# Changing a minibinder against a bacterial CinA domain

The target is a bacterial CinA C-terminal domain-containing protein.

Target sequence: MAREGLTVSVAESATGGMLGALITDRPGSSAYFLGGVIAYADEAKRDELGVPAALLTRYGAVSREVAVAMAEGARKRFGTALAASTTGIAGPDSDGSAKPVGLTYIAIASDWGKRCEEYMFTGDRWSNRRQATTQALELLLEEARAGAGRQTRKPA

Starting binder: MKPELKAEVRRDEETGRLYAVATWTFPDGRQIVVALPIDDRERDFKDALLLVQLAAVNEVARQ

A model of the two together, with the target as the first chain:
Amino acid sequence: MAREGLTVSVAESATGGMLGALITDRPGSSAYFLGGVIAYADEAKRDELGVPAALLTRYGAVSREVAVAMAEGARKRFGTALAASTTGIAGPDSDGSAKPVGLTYIAIASDWGKRCEEYMFTGDRWSNRRQATTQALELLLEEARAGAGRQTRKPA
Amino acid sequence: MKPELKAEVRRDEETGRLYAVATWTFPDGRQIVVALPIDDRERDFKDALLLVQLAAVNEVARQ
């Protein structure tokens, strides 16, 4: 499928498909959005996104390292210029680790680099997932603007 | 020198409908304008403004 512009895909864990739903709720998103993976279980992260098992073992699913690997996996799987990932602990229960409820990593992988940010959300389960979704859009927009800025800086 | 991306909510005065509108202005004066309707159920326009800007960035990249 031929790329037109700065195409986007997603890899969602804690957000459970909310990010993809938010993007596709707007008419015209098919021009840039190719799709995504809901990789809720660790097996899905490995099998569908190529997250190395060693990262899951060493850092856990809710980690910078796994968030970056998820975003890279989606970018490669869908062949997009950018991909966003979300992994976190929405609550009310923890994931069994010492990591606190609300901890969330959001990563962007792109043709020009990788970025990951850590968030601590303090709402209920739905609010935490919703906040993660909006923050992923914010981060995605920041990186997409950086990519478009590189195009507009090309000299004649 | 830098391209400017601005986004705002506008009301169509004839229909009363709200739109998220992004305008990307380039140093040479060229503009790309994208508008997306805002759902009547939306109470917070943050996501609509983010999404219209993403659409505008994608449109620029397709030039």

All structures and effects on binding here are computed estimates, untested by experiment.

## E42Q and L50D

Would an E42Q, L50D mutant be preferred over the starting design? No, the start is predicted to bind better. The binder's loop residue E42 forms a salt bridge with target R26, while its helical L50 rests against target E138. The mutant cannot be placed reliably, but glutamine gives up the bridging charge, and aspartate may repel E138.

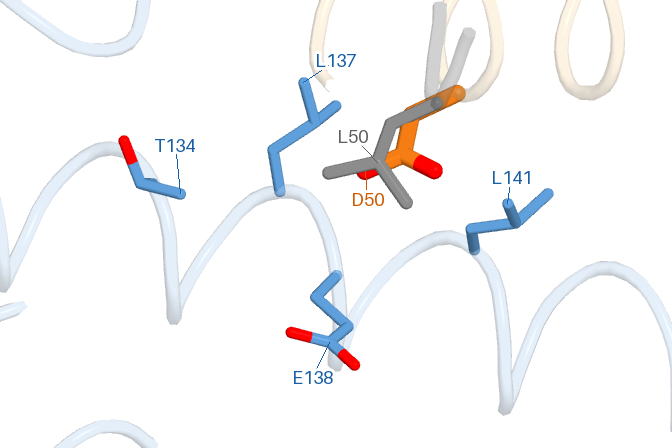
L50D near target T134, L137, E138 and L141, with the old side chain gray, the new one orange and target residues blue. Here and below, any dashes link polar atoms that lie close in one sampled model; the text counts only contacts that most of the models share.

## N58S and R62E

Is binding impaired by N58S and R62E? Yes, according to the prediction. On the binder's helix, N58 hydrogen-bonds to the backbone of target L6 and touches target Y32, while R62 meets target E4. The mutant's position is uncertain, but serine may be too short, and glutamate could repel E4.

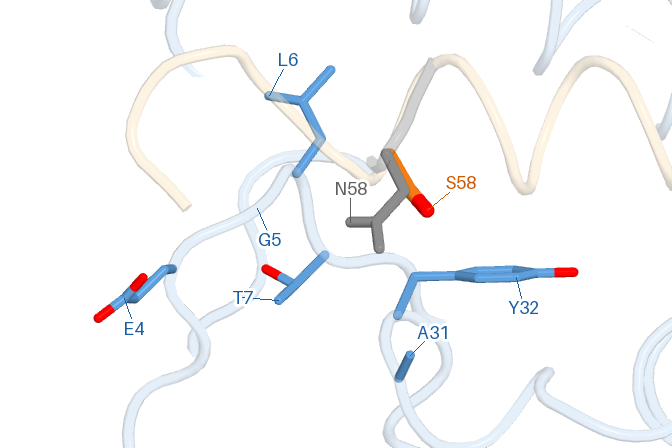
N58S beside target L6 and Y32.

## D47M and L50I

How do D47M and L50I affect the bound state? It is predicted to be strongly destabilized, with no dependable arrangement emerging. The binder's D47 touches target L22 and L137, forms a salt bridge with R130 and hydrogen-bonds to T134. Methionine cannot replace those polar links, and isoleucine, branched near the backbone, may suit the helix less well than leucine.

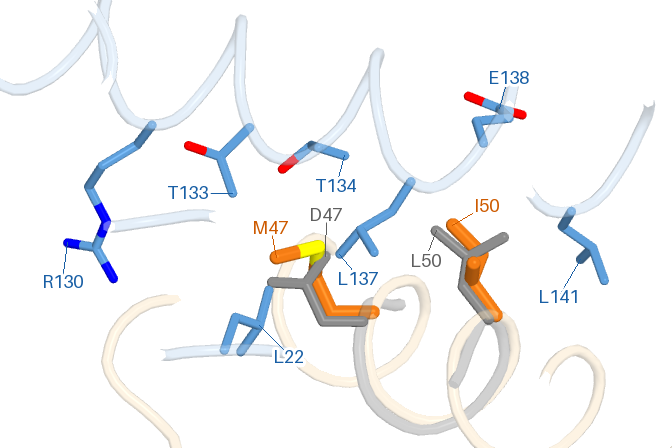
D47M and L50I near target R130, T134 and E138.

## K2R and W24Y

Can I order K2R with W24Y without worrying about losing binding? Going by the prediction, yes: binding should improve. Binder position 2, in a loop, makes no lasting target contact with either side chain. On the second strand, W24 grazes target A148, whereas tyrosine grazes target T152. These marginal contacts don't explain the gain. Both changes carry forward.

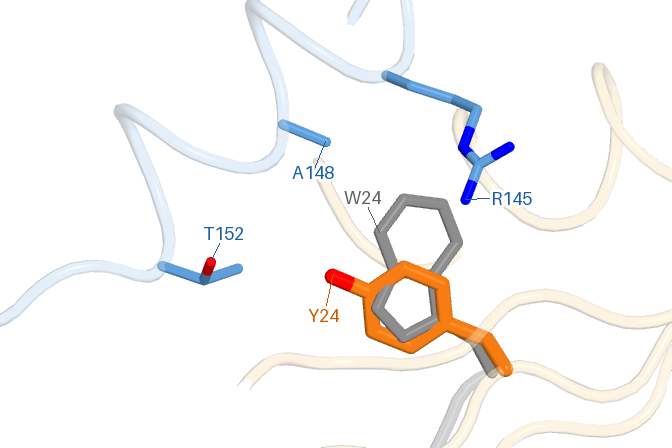
W24Y near target A148 and T152.

## Y24L and L51E

Imagine adding Y24L and L51E to the best design so far. How would affinity compare? Predicted affinity is much lower, and the binding mode is unresolved. The binder's Y24 is peripheral, but its helical L51 nestles among target L22, I23, R26 and L137. A carboxylate in that largely greasy patch is the likelier problem, since burying a charge costs it favorable contact with water.

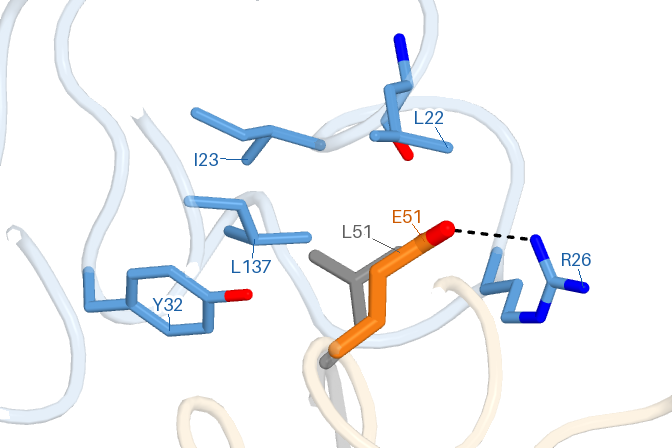
L51E among target L22, I23, R26 and L137.

## Y24F and L51F

Would a Y24F, L51F mutant be preferred for engaging the target? No, the best design so far is predicted to bind far better. Binder position 24 loses only a hydroxyl, and position 51 stays hydrophobic. With no trustworthy placement to inspect, one guess is that a rigid ring fits poorly where leucine meets target L22 and I23.

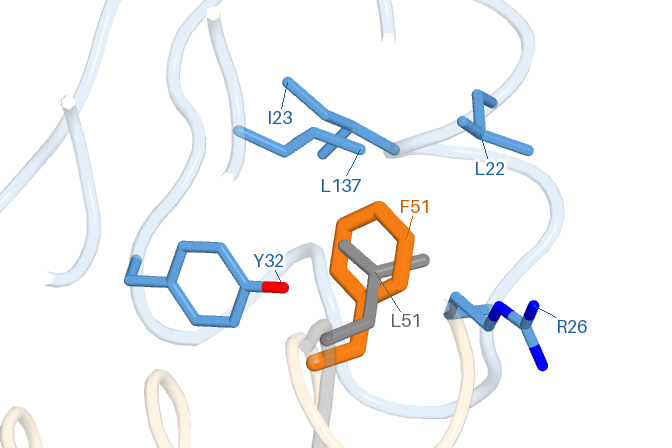
L51F near target L22, I23 and L137.

## L5Y and L51F

Does binding suffer with L5Y and L51F? Yes, severely in the model, which finds no convincing complex. L5, on the binder's first strand, lies against target R145, and tyrosine adds bulk there. L51F has now fared badly with different partners, which casts suspicion on it without isolating its effect.

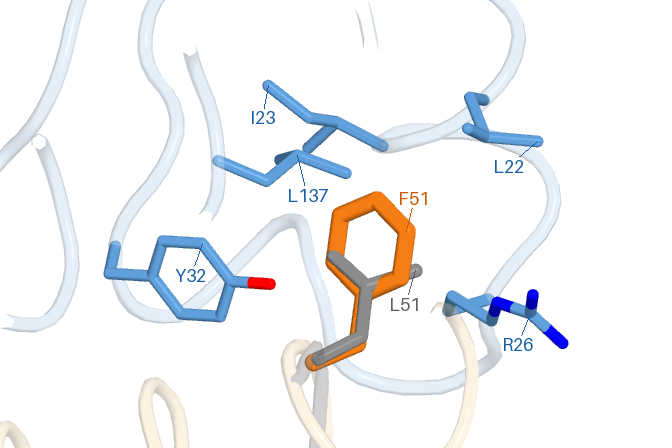
L51F beside target L22, R26 and L137.

## L50T and L51V

What do L50T and L51V do to the bound state? They greatly destabilize the modeled complex. The binder's T50 keeps leucine's contacts with target L137 and E138, adding a touch on L141 and a hydrogen bond to E138. The shorter V51 retains target R26 and L137 but loses L22 and I23. That lost packing, along with both residues' weaker preference for helices, may outweigh the new bond.

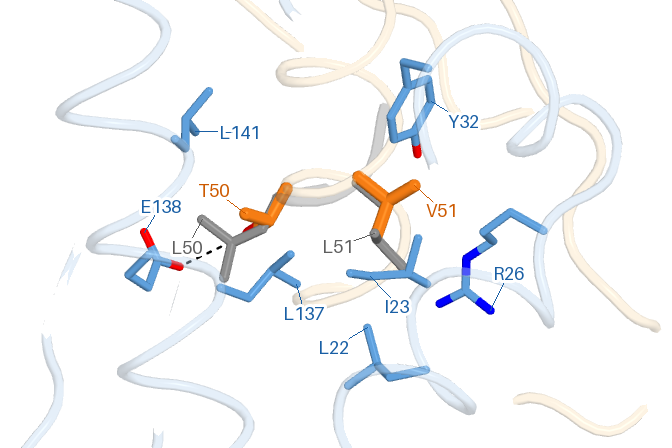
L50T and L51V near target L22, I23, L137 and E138.

## L36D and L51K

Can I order L36D with L51K and expect to keep binding? Yes, binding is predicted to improve. On the binder's third strand, D36 keeps leucine's contact with target R26 and adds a salt bridge to it, while binder E42 loses its own. K51 gives up target I23, R26 and L137, but still touches L22 and forms a salt bridge with D25. Binder A55 also gains contact with target R26 and Y32.

Unlike glutamate, lysine can apparently lay its long hydrocarbon stem on the patch while reaching an opposite charge. The credit cannot be divided, and both changes carry forward.

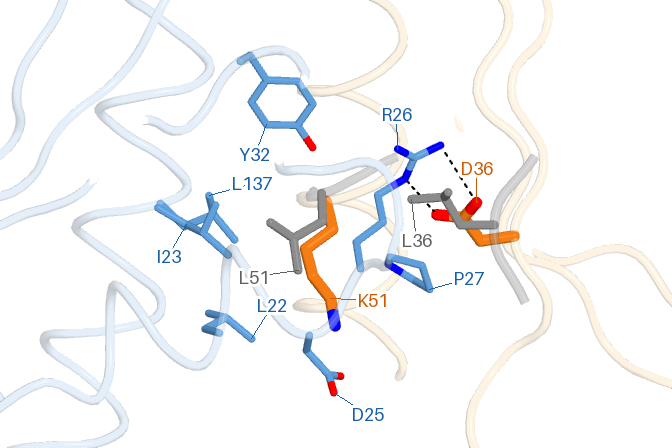
L36D and L51K beside target D25 and R26.

## L50H and V60T

Suppose the best design so far also had L50H and V60T. How would affinity compare? It is expected to be much lower, with no clear docking position. On the binder's helix, L50 lies against target L137 and E138, while V60 only brushes target A148 and T152. Both replacements are more polar, and histidine's ring may be a poor substitute for leucine's packing.

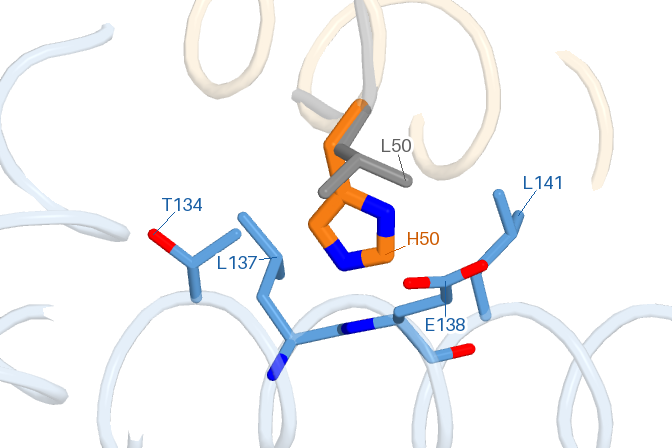
L50H, overlaid on the earlier design's pose, near target L137 and E138.

## D36A and Q53M

Would a D36A, Q53M mutant be the better choice? No, its predicted binding is far weaker and its placement uncertain. Alanine cannot make binder D36's salt bridge with target R26. Methionine looks chemically reasonable where the binder's helical Q53 meets target L141, so the missing charge is the more obvious suspect.

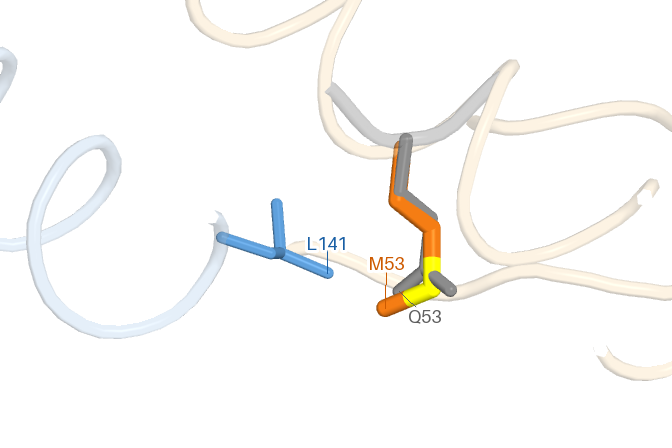
Q53M, overlaid on the earlier design's pose, beside target L141.

## K6R and L50F

Is binding impaired by K6R and L50F? Yes, the predicted loss is large. Binder position 6, on the first strand, has no persistent target contact before or after. F50 keeps target L137 and E138 and adds L141, while binder K51 picks up target R26. These contacts don't explain the drop, a reminder that touching more of the target need not mean fitting it better.

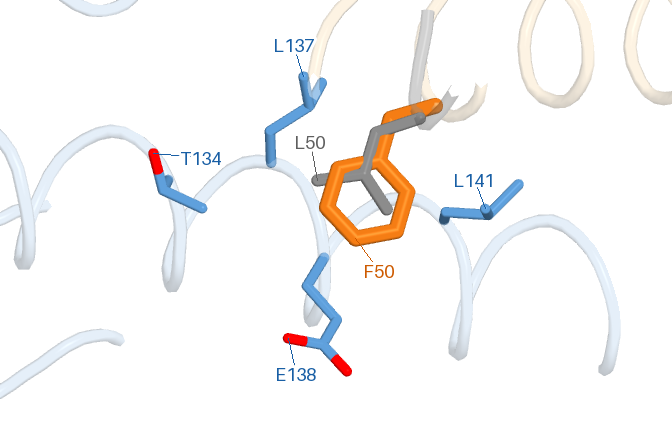
L50F against target L137, E138 and L141.

## L50S and A55V

How does the bound state respond to L50S and A55V? It is predicted to be much less stable, with no settled geometry. Serine removes most of the side chain that binder L50 lays against target L137 and E138. Valine adds bulk where the binder's helical A55 meets target R26 and Y32, so a gap, crowding or both could be responsible.

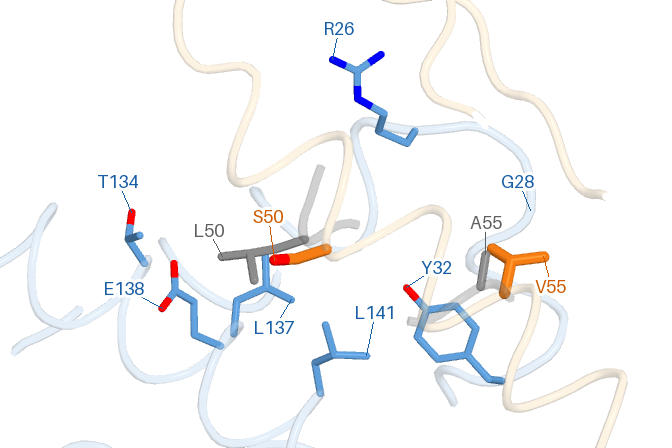
L50S and A55V near target R26, Y32, L137 and E138.

## V57A and R62I

Can I order V57A with R62I without risking binding? No, predicted binding drops sharply. Shrinking the binder's helical V57 to alanine keeps contact with target A144 but loses R145. Binder I62 still touches target E4, though without arginine's complementary charge. Either loss could loosen this end of the helix.

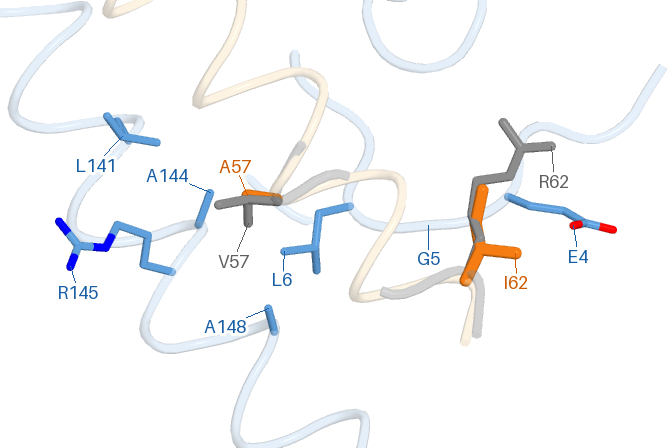
V57A and R62I near target E4, A144 and R145.

## D36A and Q53G

Picture the best design so far with D36A and Q53G. How would affinity compare? It is computed to be far lower, and the mutant has no reliable placement. The binder again loses its charged partner for target R26, while glycine removes the side chain touching target L141 and tends to weaken helices. D36A remains suspect, though both mutants containing it also change Q53.

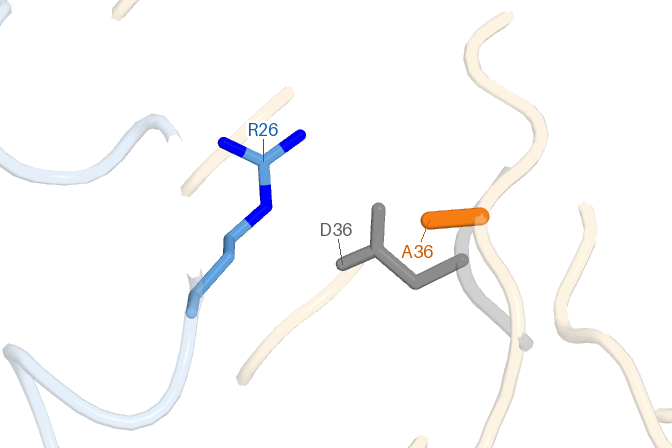
D36A, overlaid on the earlier design's pose, beside target R26.

## K51L and N58M

Would a K51L, N58M mutant be preferred over the best design so far? Yes, it is predicted to bind better. The binder's restored L51 gives up the salt bridge with target D25, keeps L22 and regains L137. Binder M58 trades the hydrogen bond to target L6's backbone for packing against that residue, and still touches Y32. Nonpolar contact plausibly repays the lost polar links, though neither change is tested alone. Both are kept.

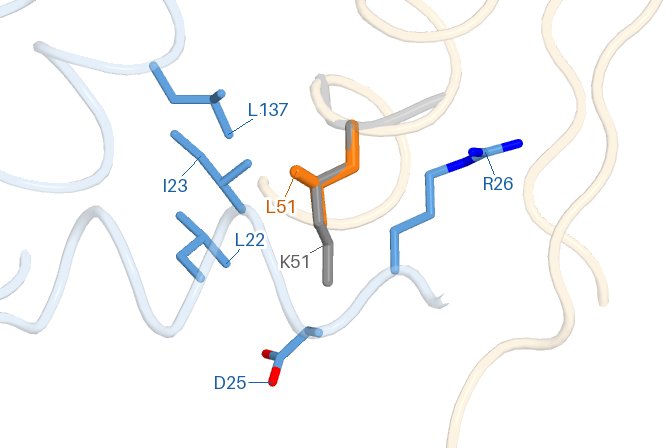
K51L near target L22, D25 and L137.

## The resulting design

That mutant is the best overall, with a confidently modeled interface and far better predicted binding than the start. It carries K2R, W24Y, L36D and N58M, with position 51 back to leucine.

Final binder: MRPELKAEVRRDEETGRLYAVATYTFPDGRQIVVADPIDDRERDFKDALLLVQLAAVMEVARQ

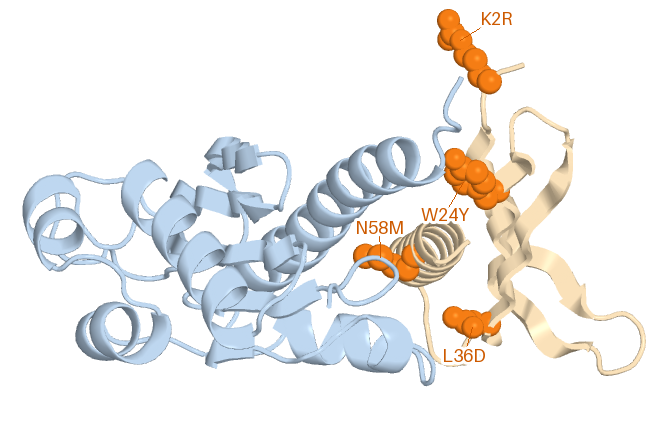
The final complex, with the target pale blue, the binder pale orange and side chains that differ from the start as orange spheres.

## What this target wants

The predictions favor a binder helix with a mostly nonpolar face, although paired changes make each preference an inference. Leucines at binder positions 50 and 51 cover target L22, L137 and E138. Binder Q53, L54 and V57 meet target L141, with V57 also reaching A144 and R145. Methionine suits binder position 58, against target L6 and Y32, and small alanines at 55 and 61 sit by target R26 and G5, respectively.

The favored charges on the binder are D36 paired with target R26, K46 paired with target E138, and D47 hydrogen-bonding to target T134.

The predictions argue against replacing binder L50, since every mutant that does so fares worse. At binder position 51, lysine is workable alongside D36, but glutamate, valine and phenylalanine look unfavorable. Other changes to avoid are removing the charge from the binder's D36, D47 or R62, and shortening its V57.